# A minibinder for a histidine phosphatase family protein

The target is a histidine phosphatase family protein from Pseudomonadota.

Target sequence: MTVCLRHRSVIDNLNSGAALAIVGALLLTGAASAETVNGHLLEALRRGGHVIYFRHAPTEWSQQDRVRNLDDCTSCDPLRMRQLSAEGRAMAQQLGAAIRQLKIPIGQVLASEYCRTRETAHLLGLGEVETTRDVINARVADYIGGRAALARTARARLTATPPAGTNTVIVAHGNVFLLAAGTRPSEAGAAIVRGDGRGGFSVVAMVGPEEWASLIAIDNRSAEPAGL

Starting binder sequence: SDAKAKAVKKKVFAELKANLSDEQYQKFLKTYKEVKAEAKAAGETGVSLHKLFHRVYKKLKANVKNASDKQLLAALTDAQDDIPPP

Predicted starting complex, target first:
């Protein structure tokens, strides 16, 4: 009933895979209204206990990654590695501002070692950025023990319990999330992930870059504090 | 190597077809054939799949008219992102 806040996105994308955000929300609540589902998601994020996995912000697709060895992955030279666009940098700043406005508690901020993922993480402005290869781009998996090894380290990061009362932000790539979890967020899109207490995890919701504004609108309309 | 490149292309095209509407896929195919024909006319040999996809991206981006075109561009960048580096 209250999935109406996602109806605009569904209608616009009926003939595409963009329905991922809708499917995630429906799996959370079943018959709950769209406003209740979105408010429930915000309440859950405020309690903490989630991994918020971002695919890096939009990039300049005229540029191409040119990797001769794993050390090349860290380069911020656009002649060697594809970098964020100006639009992407602005979007990353806006996403971070939205998360701060929503008072979503962030404990750790992790990024893949790629310049575009590190820069996205820094522009979010949600805390000190720690880098890791555990969620590096799947195209370079052969340098780090293969796709199965990368899938294992990525799943471990998705399963890890965040520090109490906080969420962990991970900024990485679409293809490694696809490898680890079976779905791919858009550039600047987020997957909300929670460990299941049994060594696995579930994707609780998919949140497109423009859907954080919907959460802000819900928060502004709510007369009651989210589940503190 | 040539068999490996053909296998990558086959996989990438199959994934695009699976993720696009028939109209979007035909638009991709038409543009891809134009890009290949232009490369041949220019005397280029051995143009990588990644370069061909970027040229397709540029043509489609220049003519974005609706949400369907934007969705096609996103699917194309996902496919481009999945192509192994040379």
């Amino acid at each position: 009933m209250t999935v109406c806040l996602r109806h605009r996105s569904v209608i616009d994308n009926l003939n595409s895979g963009a329905a991922l955000a809708i499917v995630g929300a429906l799996l959370l609540t079943g018959a709950a209204s769209a406003e209740t589902v979105n408010g429930h998601l915000l309440e859950a994020l405020r309690r903490g206990g989630h991994v918020i996995y971002f695919r890096h912000a939009p990039t300049e697709w005229s540029q191409q990654d040119r990797v001769r060895n794993l050390d090349d992955c860290t380069s911020c030279d656009p002649l060697r590695m594809r970098q964020l666009s100006a639009e992407g940098r602005a979007m990353a700043q806006q996403l971070g501002a939205a998360i701060r406005q929503l008072k979503i508690p962030i404990g750790q901020v992790l990024a893949s070692e790629y310049c575009r993922t590190r820069e996205t993480a820094h522009l979010l402005g949600l805390g000190e950025v720690e880098t890791t290869r555990d969620v590096i781009n799947a195209r370079v998996a052969d340098y780090i023990g293969g796709r199965a090894a990368l899938a294992r380290t990525a799943r471990a990061r998705l399963t890890a319990t965040p520090p109490a009362g906080t969420n962990t932000v991970i900024v990485a790539h679409g293809n490694v999330f696809l490898l680890a979890a079976g779905t791919r967020p858009s550039e600047a899109g987020a997957a909300i992930v929670r460990g299941d207490g049994r060594g696995g995890f579930s994707v609780v919701a998919m949140v497109g870059p423009e859907e954080w504004a919907s959460l802000i609108a819900i928060d502004n309309r709510s007369a009651e504090p989210a589940g503190l | 190597s040539d068999a490996k490149a053909k296998a990558v292309k086959k996989k990438v095209f199959a994934e695009l077809k699976a993720n696009l509407s028939d109209e979007q896929y035909q638009k991709f195919l038409k543009t891809y054939k134009e890009v290949k024909a232009e490369a041949k006319a220019a005397g280029e040999t051995g143009v990588s799949l990644h370069k061909l996809f970027h040229r397709v991206y540029k043509k489609l981006k220049a003519n974005v008219k609706n949400a369907s075109d934007k969705q096609l561009l996103a699917a194309l960048t996902d496919a481009q992102d999945d192509i192994p580096p040379p």

All structures and binding effects here are computed estimates, and none has been measured.

## Helix 4 and its neighbours in helix 3

Does Gln71Lys/Ala74Asp make the binder bind the target better?

Yes, predicted binding goes up. Both positions lie in helix 4, and neither had a steady target contact. Lys71 still has none, while Asp74 just reaches the target's Ser186. The binder shifts, bringing Thr77 against the target's Glu187 and Gln80 against its Arg82, while Asp81 loses a salt bridge to its Arg139. Neither mutation can be credited alone. This mutant becomes the parent sequence, the best design so far and the basis for further mutations.

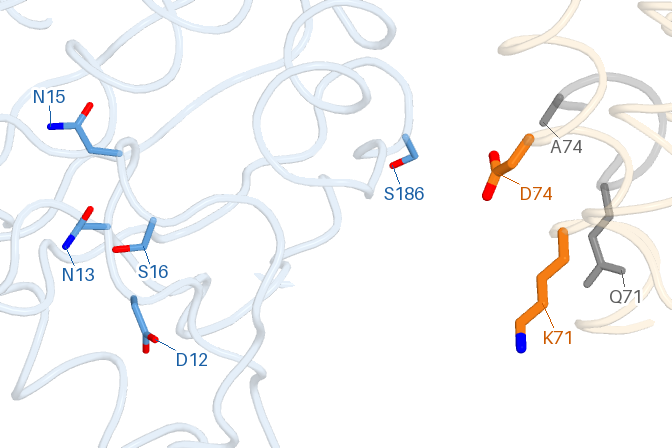
Gln71Lys/Ala74Asp with the target's Asp12, Asn13, Asn15, Ser16 and Ser186, showing old side chains in gray, new ones in orange and target residues in blue. In every panel, a dashed line is a polar contact in that particular model; some don't hold up in repeat predictions, and the text doesn't count them.

Would His54Trp/Asp74Leu hurt how the binder sticks to the target?

Yes, it is predicted to hurt badly. His54 in helix 3 rested against the target's Trp61 and Ser62, and Asp74 grazed its Ser186. The mutant cannot be placed reliably on the target, so its contacts are unknown. Either the bulkier ring or the loss of the acid could be responsible.

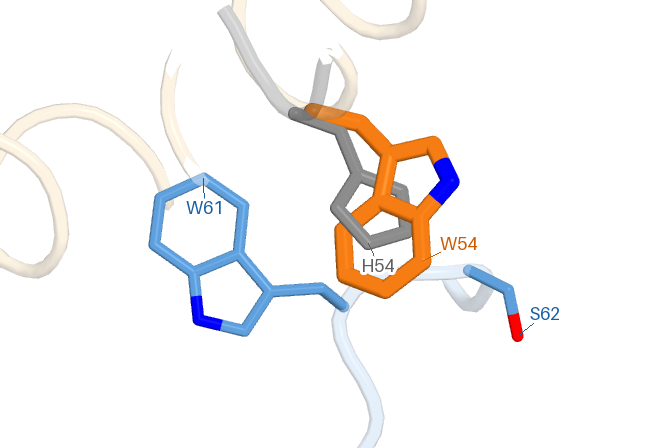
His54Trp with the target's Trp61 and Ser62.

Is binding impaired by Tyr57Val?

Yes, it is impaired in the prediction. Tyr57 in helix 3 lay against the target's Trp61, but valine hardly reaches it, and the binder docks differently. A broad aromatic ring probably covers this tryptophan better than a short, branched side chain.

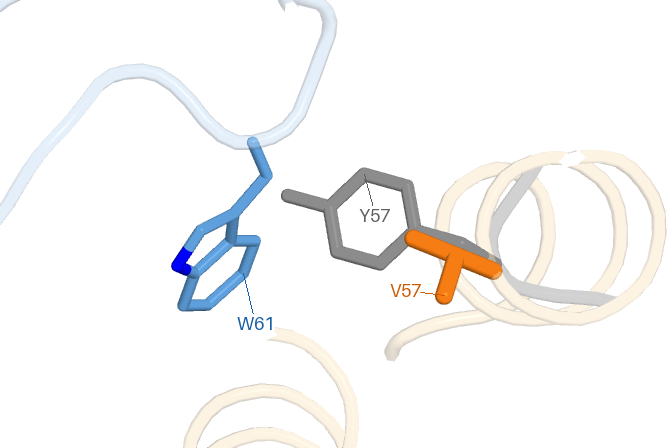
Tyr57Val with the target's Trp61, the old binder overlaid on the new pose.

Is Asp81Leu/Asp82Glu favourable or unfavourable for binding?

It is predicted to be unfavourable. In helix 4, Asp81 formed salt bridges with the target's Arg55 and Arg82, and Asp82 with its Arg184. The mutant binds in another arrangement, with Leu81 against the target's Arg147 and Asn175, and Glu82 against its Leu178. Leucine cannot pair with a positive charge, a plausible cause, though the two mutations are not separated.

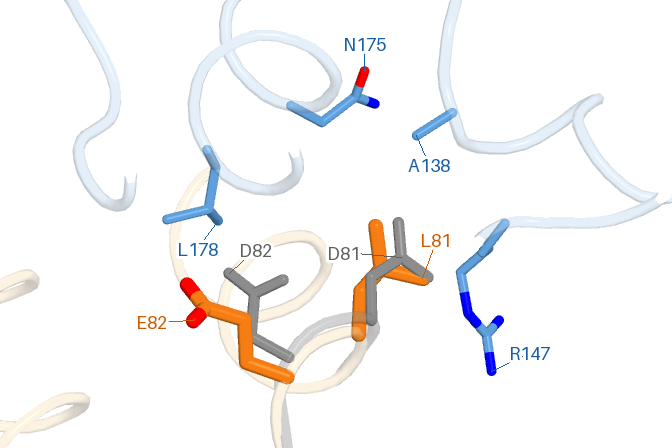
Asp81Leu/Asp82Glu with the target's Ala138, Arg147, Asn175 and Leu178, the old binder overlaid on the new pose.

## Around the target's Arg55 and Trp61

Does Thr77Ala compromise recognition of the target?

Yes, predicted recognition is severely compromised. Thr77 in helix 4 sat against the target's Glu187, whereas alanine only brushes Glu187, Arg55 and Trp61. The binder's Asp81 also trades its salt bridge with the target's Arg55 for one with Arg116. Threonine's extra bulk and hydroxyl probably suit this polar spot and help seat the helix.

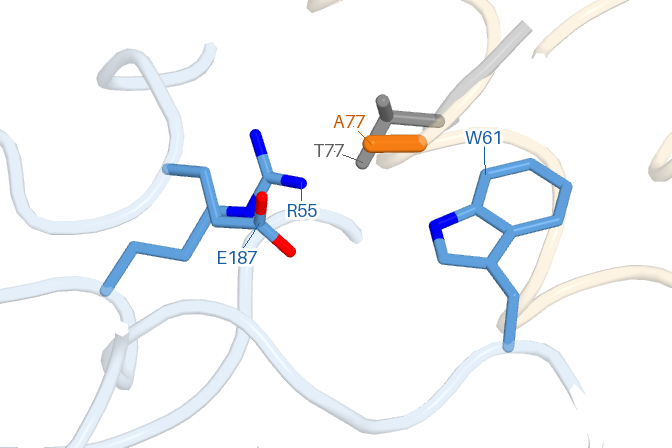
Thr77Ala with the target's Arg55, Trp61 and Glu187.

Does His50Thr/Tyr57Ile/Gln80Leu gain or lose affinity compared with the parent sequence?

It loses predicted affinity. His50 in helix 3 hydrogen-bonded to the backbone of the target's Trp61 and lay against Gln64. Threonine loses the bond and keeps only slight contact with Gln64. Ile57 and Leu80 still meet Trp61, but position 80 no longer rests on the target's Arg82, and the binder shifts. Any of the three mutations may contribute.

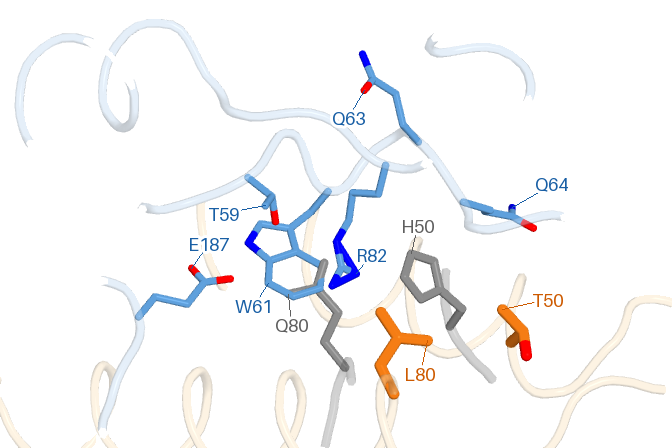
Gln80Leu and His50Thr with the target's Thr59, Trp61, Gln63, Gln64, Arg82 and Glu187.

Does Tyr57Met/Asp78Lys make the binder bind better?

No, it is predicted to bind far worse. Besides removing Tyr57's ring from the target's Trp61, it reverses the charge of Asp78 in helix 4, which paired with the target's Arg55 and lay against Arg184. No dependable binding arrangement emerges. Repulsion between lysine and these arginines is plausible, but methionine may share the blame.

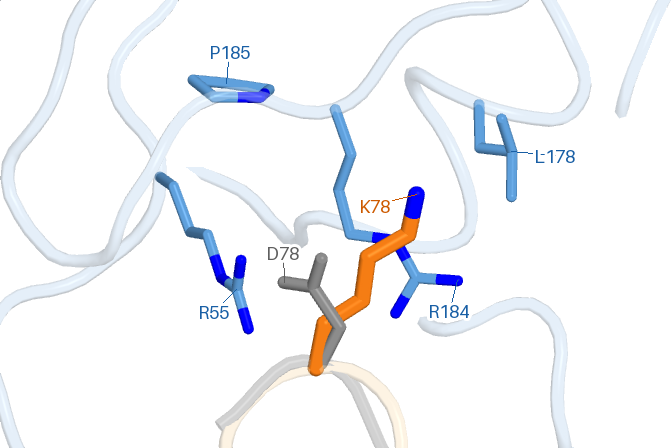
Asp78Lys with the target's Arg55, Leu178, Arg184 and Pro185, the mutant overlaid on the parent sequence's pose.

Would His54Glu hurt how the binder sticks?

No, the prediction shows no real effect. Glutamate lies against the target's Trp61 and Ser62 as histidine did, suggesting that this contact needs no ring. Elsewhere, the binder's Asp74 gains a salt bridge to the target's Arg55, while its Asp81 and Asp82 each lose one. The parent sequence keeps His54.

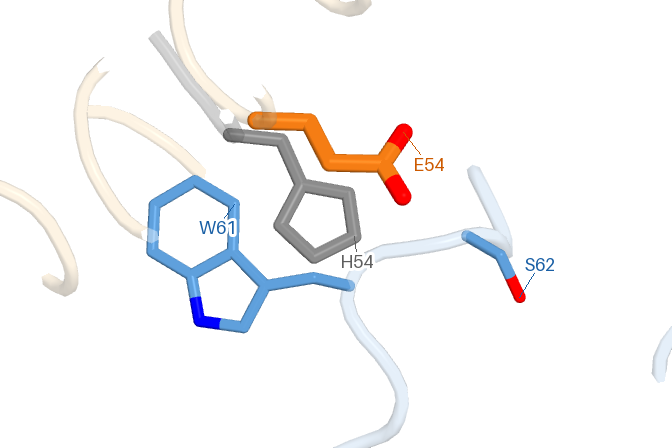
His54Glu with the target's Trp61 and Ser62.

## The end of helix 4 and the face of helix 3

Is binding impaired by Gln80Arg?

Not at all; predicted binding is greatly enhanced. Gln80 lay against the target's Trp61 and Arg82. Arginine keeps the tryptophan contact and adds a salt bridge to the target's Glu187. Its long stem can rest on the ring while its charged tip reaches the acid, which apparently outweighs being close to the target's positive Arg55 and Arg82. This mutant becomes the parent sequence.

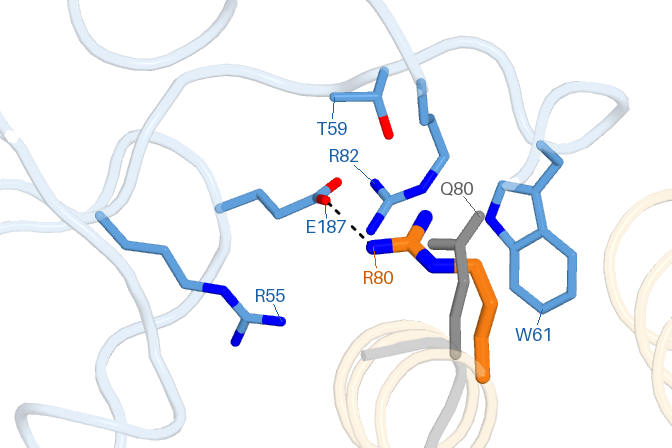
Gln80Arg with the target's Arg55, Thr59, Trp61, Arg82 and Glu187.

Is Leu76Met/Arg80Glu/Asp81Glu favourable or unfavourable?

The prediction is unfavourable. Met76 skims the target's Trp61 as leucine did. Glu80 stays on Trp61 but pairs with the target's Arg82 instead of Glu187. Glu81 keeps a salt bridge to the target's Arg55, exchanges Arg82 for Arg184, and bonds to the backbone of Gly174 and Asn175. The binder's His50 loses its hydrogen bond to Trp61. The new charge pairs seem not to make up for those lost, though no mutation is isolated.

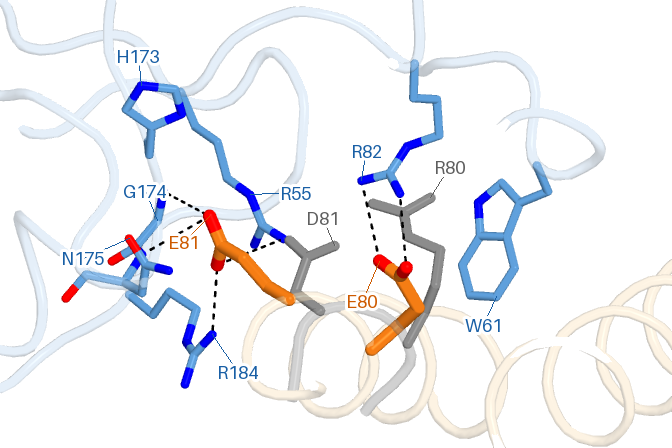
Asp81Glu and Arg80Glu with the target's Arg55, Trp61, Arg82, His173, Gly174, Asn175 and Arg184.

Does His54Leu/Ile83Leu compromise recognition?

No, predicted recognition is essentially unaffected. Leu54 takes over histidine's contacts with the target's Trp61 and Ser62. Position 83, in the loop after helix 4, keeps its hydrogen bond to the target's Arg139. That bond uses the binder's backbone, which may explain the tolerance. Neither mutation is carried forward.

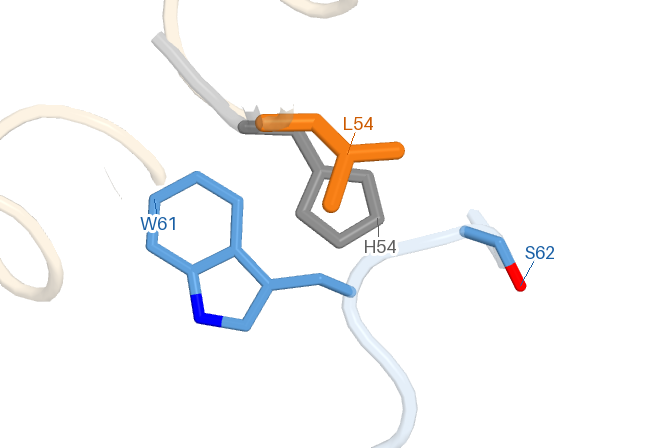
His54Leu with the target's Trp61 and Ser62.

Does Tyr57Leu/Asp82Ala gain or lose affinity?

It loses a great deal of predicted affinity. Leu57 still meets the target's Trp61, but Ala82 gives up the salt bridge to its Arg184 and makes no lasting contact. The binder shifts, and His50 loses its hydrogen bond to Trp61. Both the missing ring and the missing acid could matter.

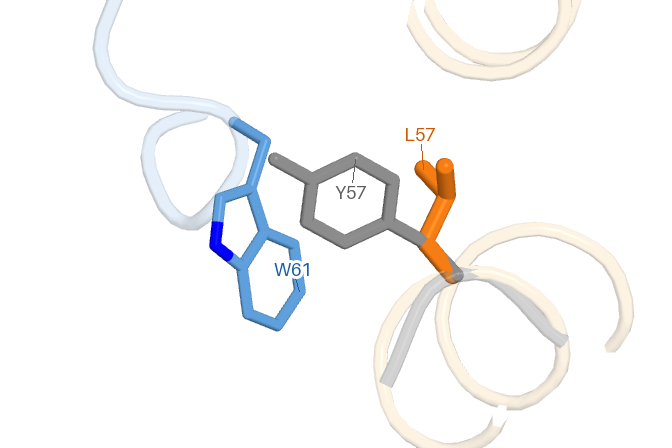
Tyr57Leu with the target's Trp61, the old binder overlaid on the new pose.

## A binder loop and helices 3 and 4

Does Ser21Thr make the binder bind better?

No, predicted binding stays about the same. Neither serine nor threonine makes steady target contact from this loop position, so an extra methyl group presumably matters little. Ser21 stays.

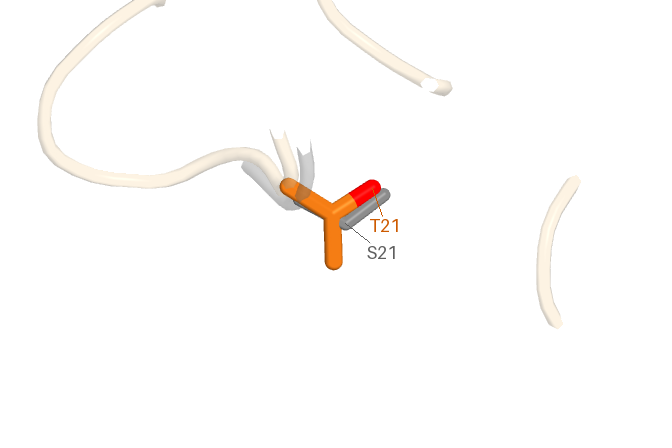
Ser21Thr, with no target residue near enough to be drawn.

Would His50Thr/Arg80Leu hurt how the binder sticks?

Yes, it is expected to hurt considerably. Thr50 again lacks the hydrogen bond to the backbone of the target's Trp61. Leu80 keeps contact with Trp61 but cannot form arginine's salt bridge to the target's Glu187, and the binder shifts. Hydrophobic contact alone seems insufficient, although each mutation's share is unknown.

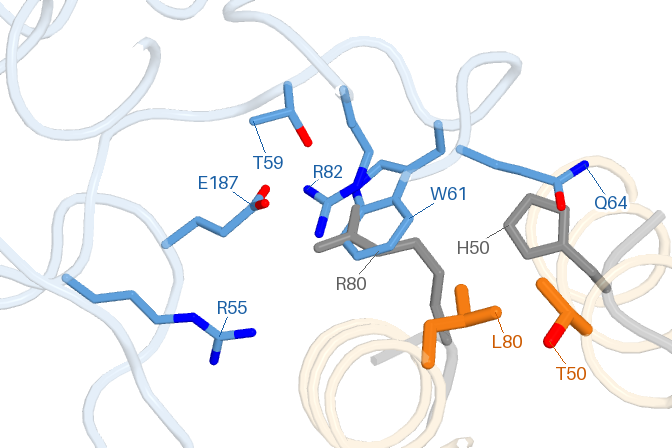
Arg80Leu/His50Thr with the target's Arg55, Thr59, Trp61, Gln64, Arg82 and Glu187.

Is binding impaired by His50Asn/Ala62Lys/Asp82Glu?

No, it is predicted to be enhanced. Asn50 preserves both the bond to the target's Trp61 backbone and the contact with Gln64, plausibly because its amide can stand in for histidine's polar ring. Position 62 in helix 3 has no steady contact before or after. Glu82 gives up the salt bridge to the target's Arg184 and lightly touches Arg139 and Asn175. As the binder shifts, its Glu15 pairs with the target's Arg147, and its Asp74 gains contacts with Arg55 and Arg184. The local contacts do not explain the gain, but this rearrangement might. All three mutations enter the parent sequence.

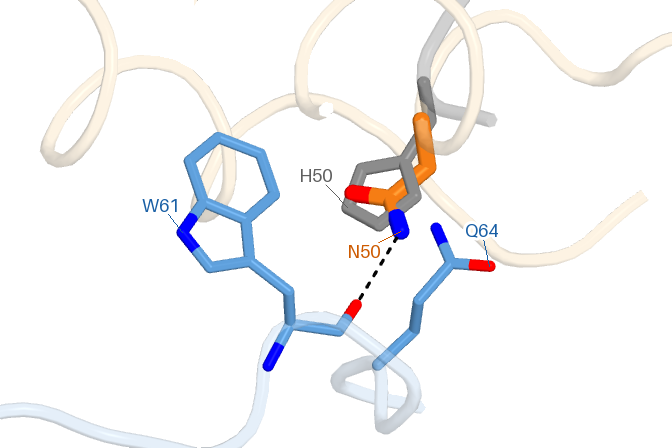
His50Asn with the target's Trp61 and Gln64.

Is Phe53Ile/His54Phe/Asp74Ala favourable or unfavourable?

It is predicted to be strongly unfavourable. Ile53 and Phe54 in helix 3 both remain against the target's Trp61. Asp74 had hydrogen bonds to the target's Arg55 and Ser186 and rested on Arg184, and alanine keeps none of this. The binder shifts, losing the bond from Thr77 to Arg55 and the salt bridge from Glu15 to Arg147. Removing Asp74 is a likely cause, but the helix 3 mutations may contribute.

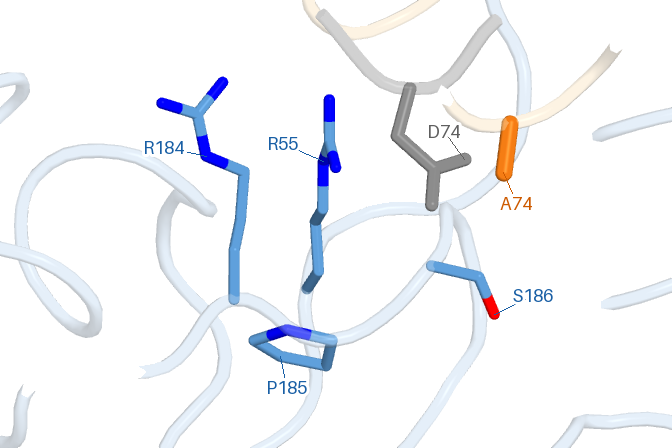
Asp74Ala with the target's Arg55, Arg184, Pro185 and Ser186.

## The interface as a whole

The best design carries His50Asn/Ala62Lys/Gln71Lys/Ala74Asp/Gln80Arg/Asp82Glu. It is predicted to bind far better than the starting binder, with a confidently modelled interface.

Final binder sequence: SDAKAKAVKKKVFAELKANLSDEQYQKFLKTYKEVKAEAKAAGETGVSLNKLFHRVYKKLKKNVKNASDKKLLDALTDARDEIPPP

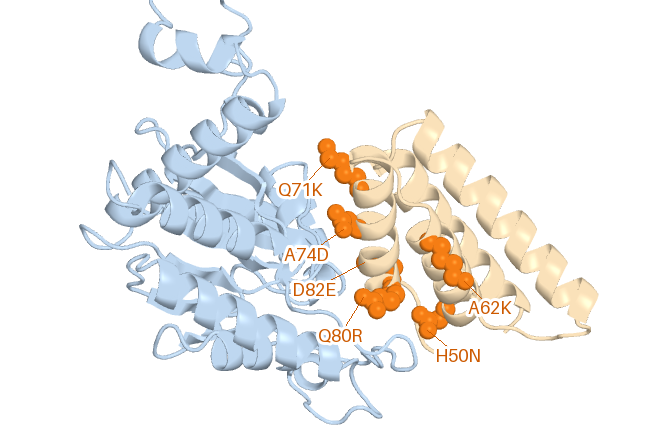
The final complex, with the target in pale blue, the binder in pale orange and side chains that differ from the start as orange spheres.

The predictions favour a helix 4 that offers acids to the target's arginines. In the final design, Asp74 contacts the target's Arg55, Arg184 and Ser186, Asp78 pairs with its Arg184, and Asp81 pairs with its Arg82 and Arg116. The evidence for these acids comes from combined mutations. Single mutations give firmer support to Thr77, which finally hydrogen-bonds to the target's Arg55, and to Arg80, which spans its Trp61 and Glu187.

In helix 3, the predictions favour enclosing the target's Trp61, with aromatic Tyr57 against it, Phe53 alongside, and asparagine or histidine at position 50 bonding to its backbone. Position 54 tolerates glutamate or leucine, while large aromatics there appear only in combinations with much poorer predicted binding.

The modelled results argue against shrinking Thr77 or replacing Tyr57 with an aliphatic residue. Less directly, they also discourage threonine at position 50, leucine or glutamate at 80, and uncharged or positive replacements for the acids of helix 4.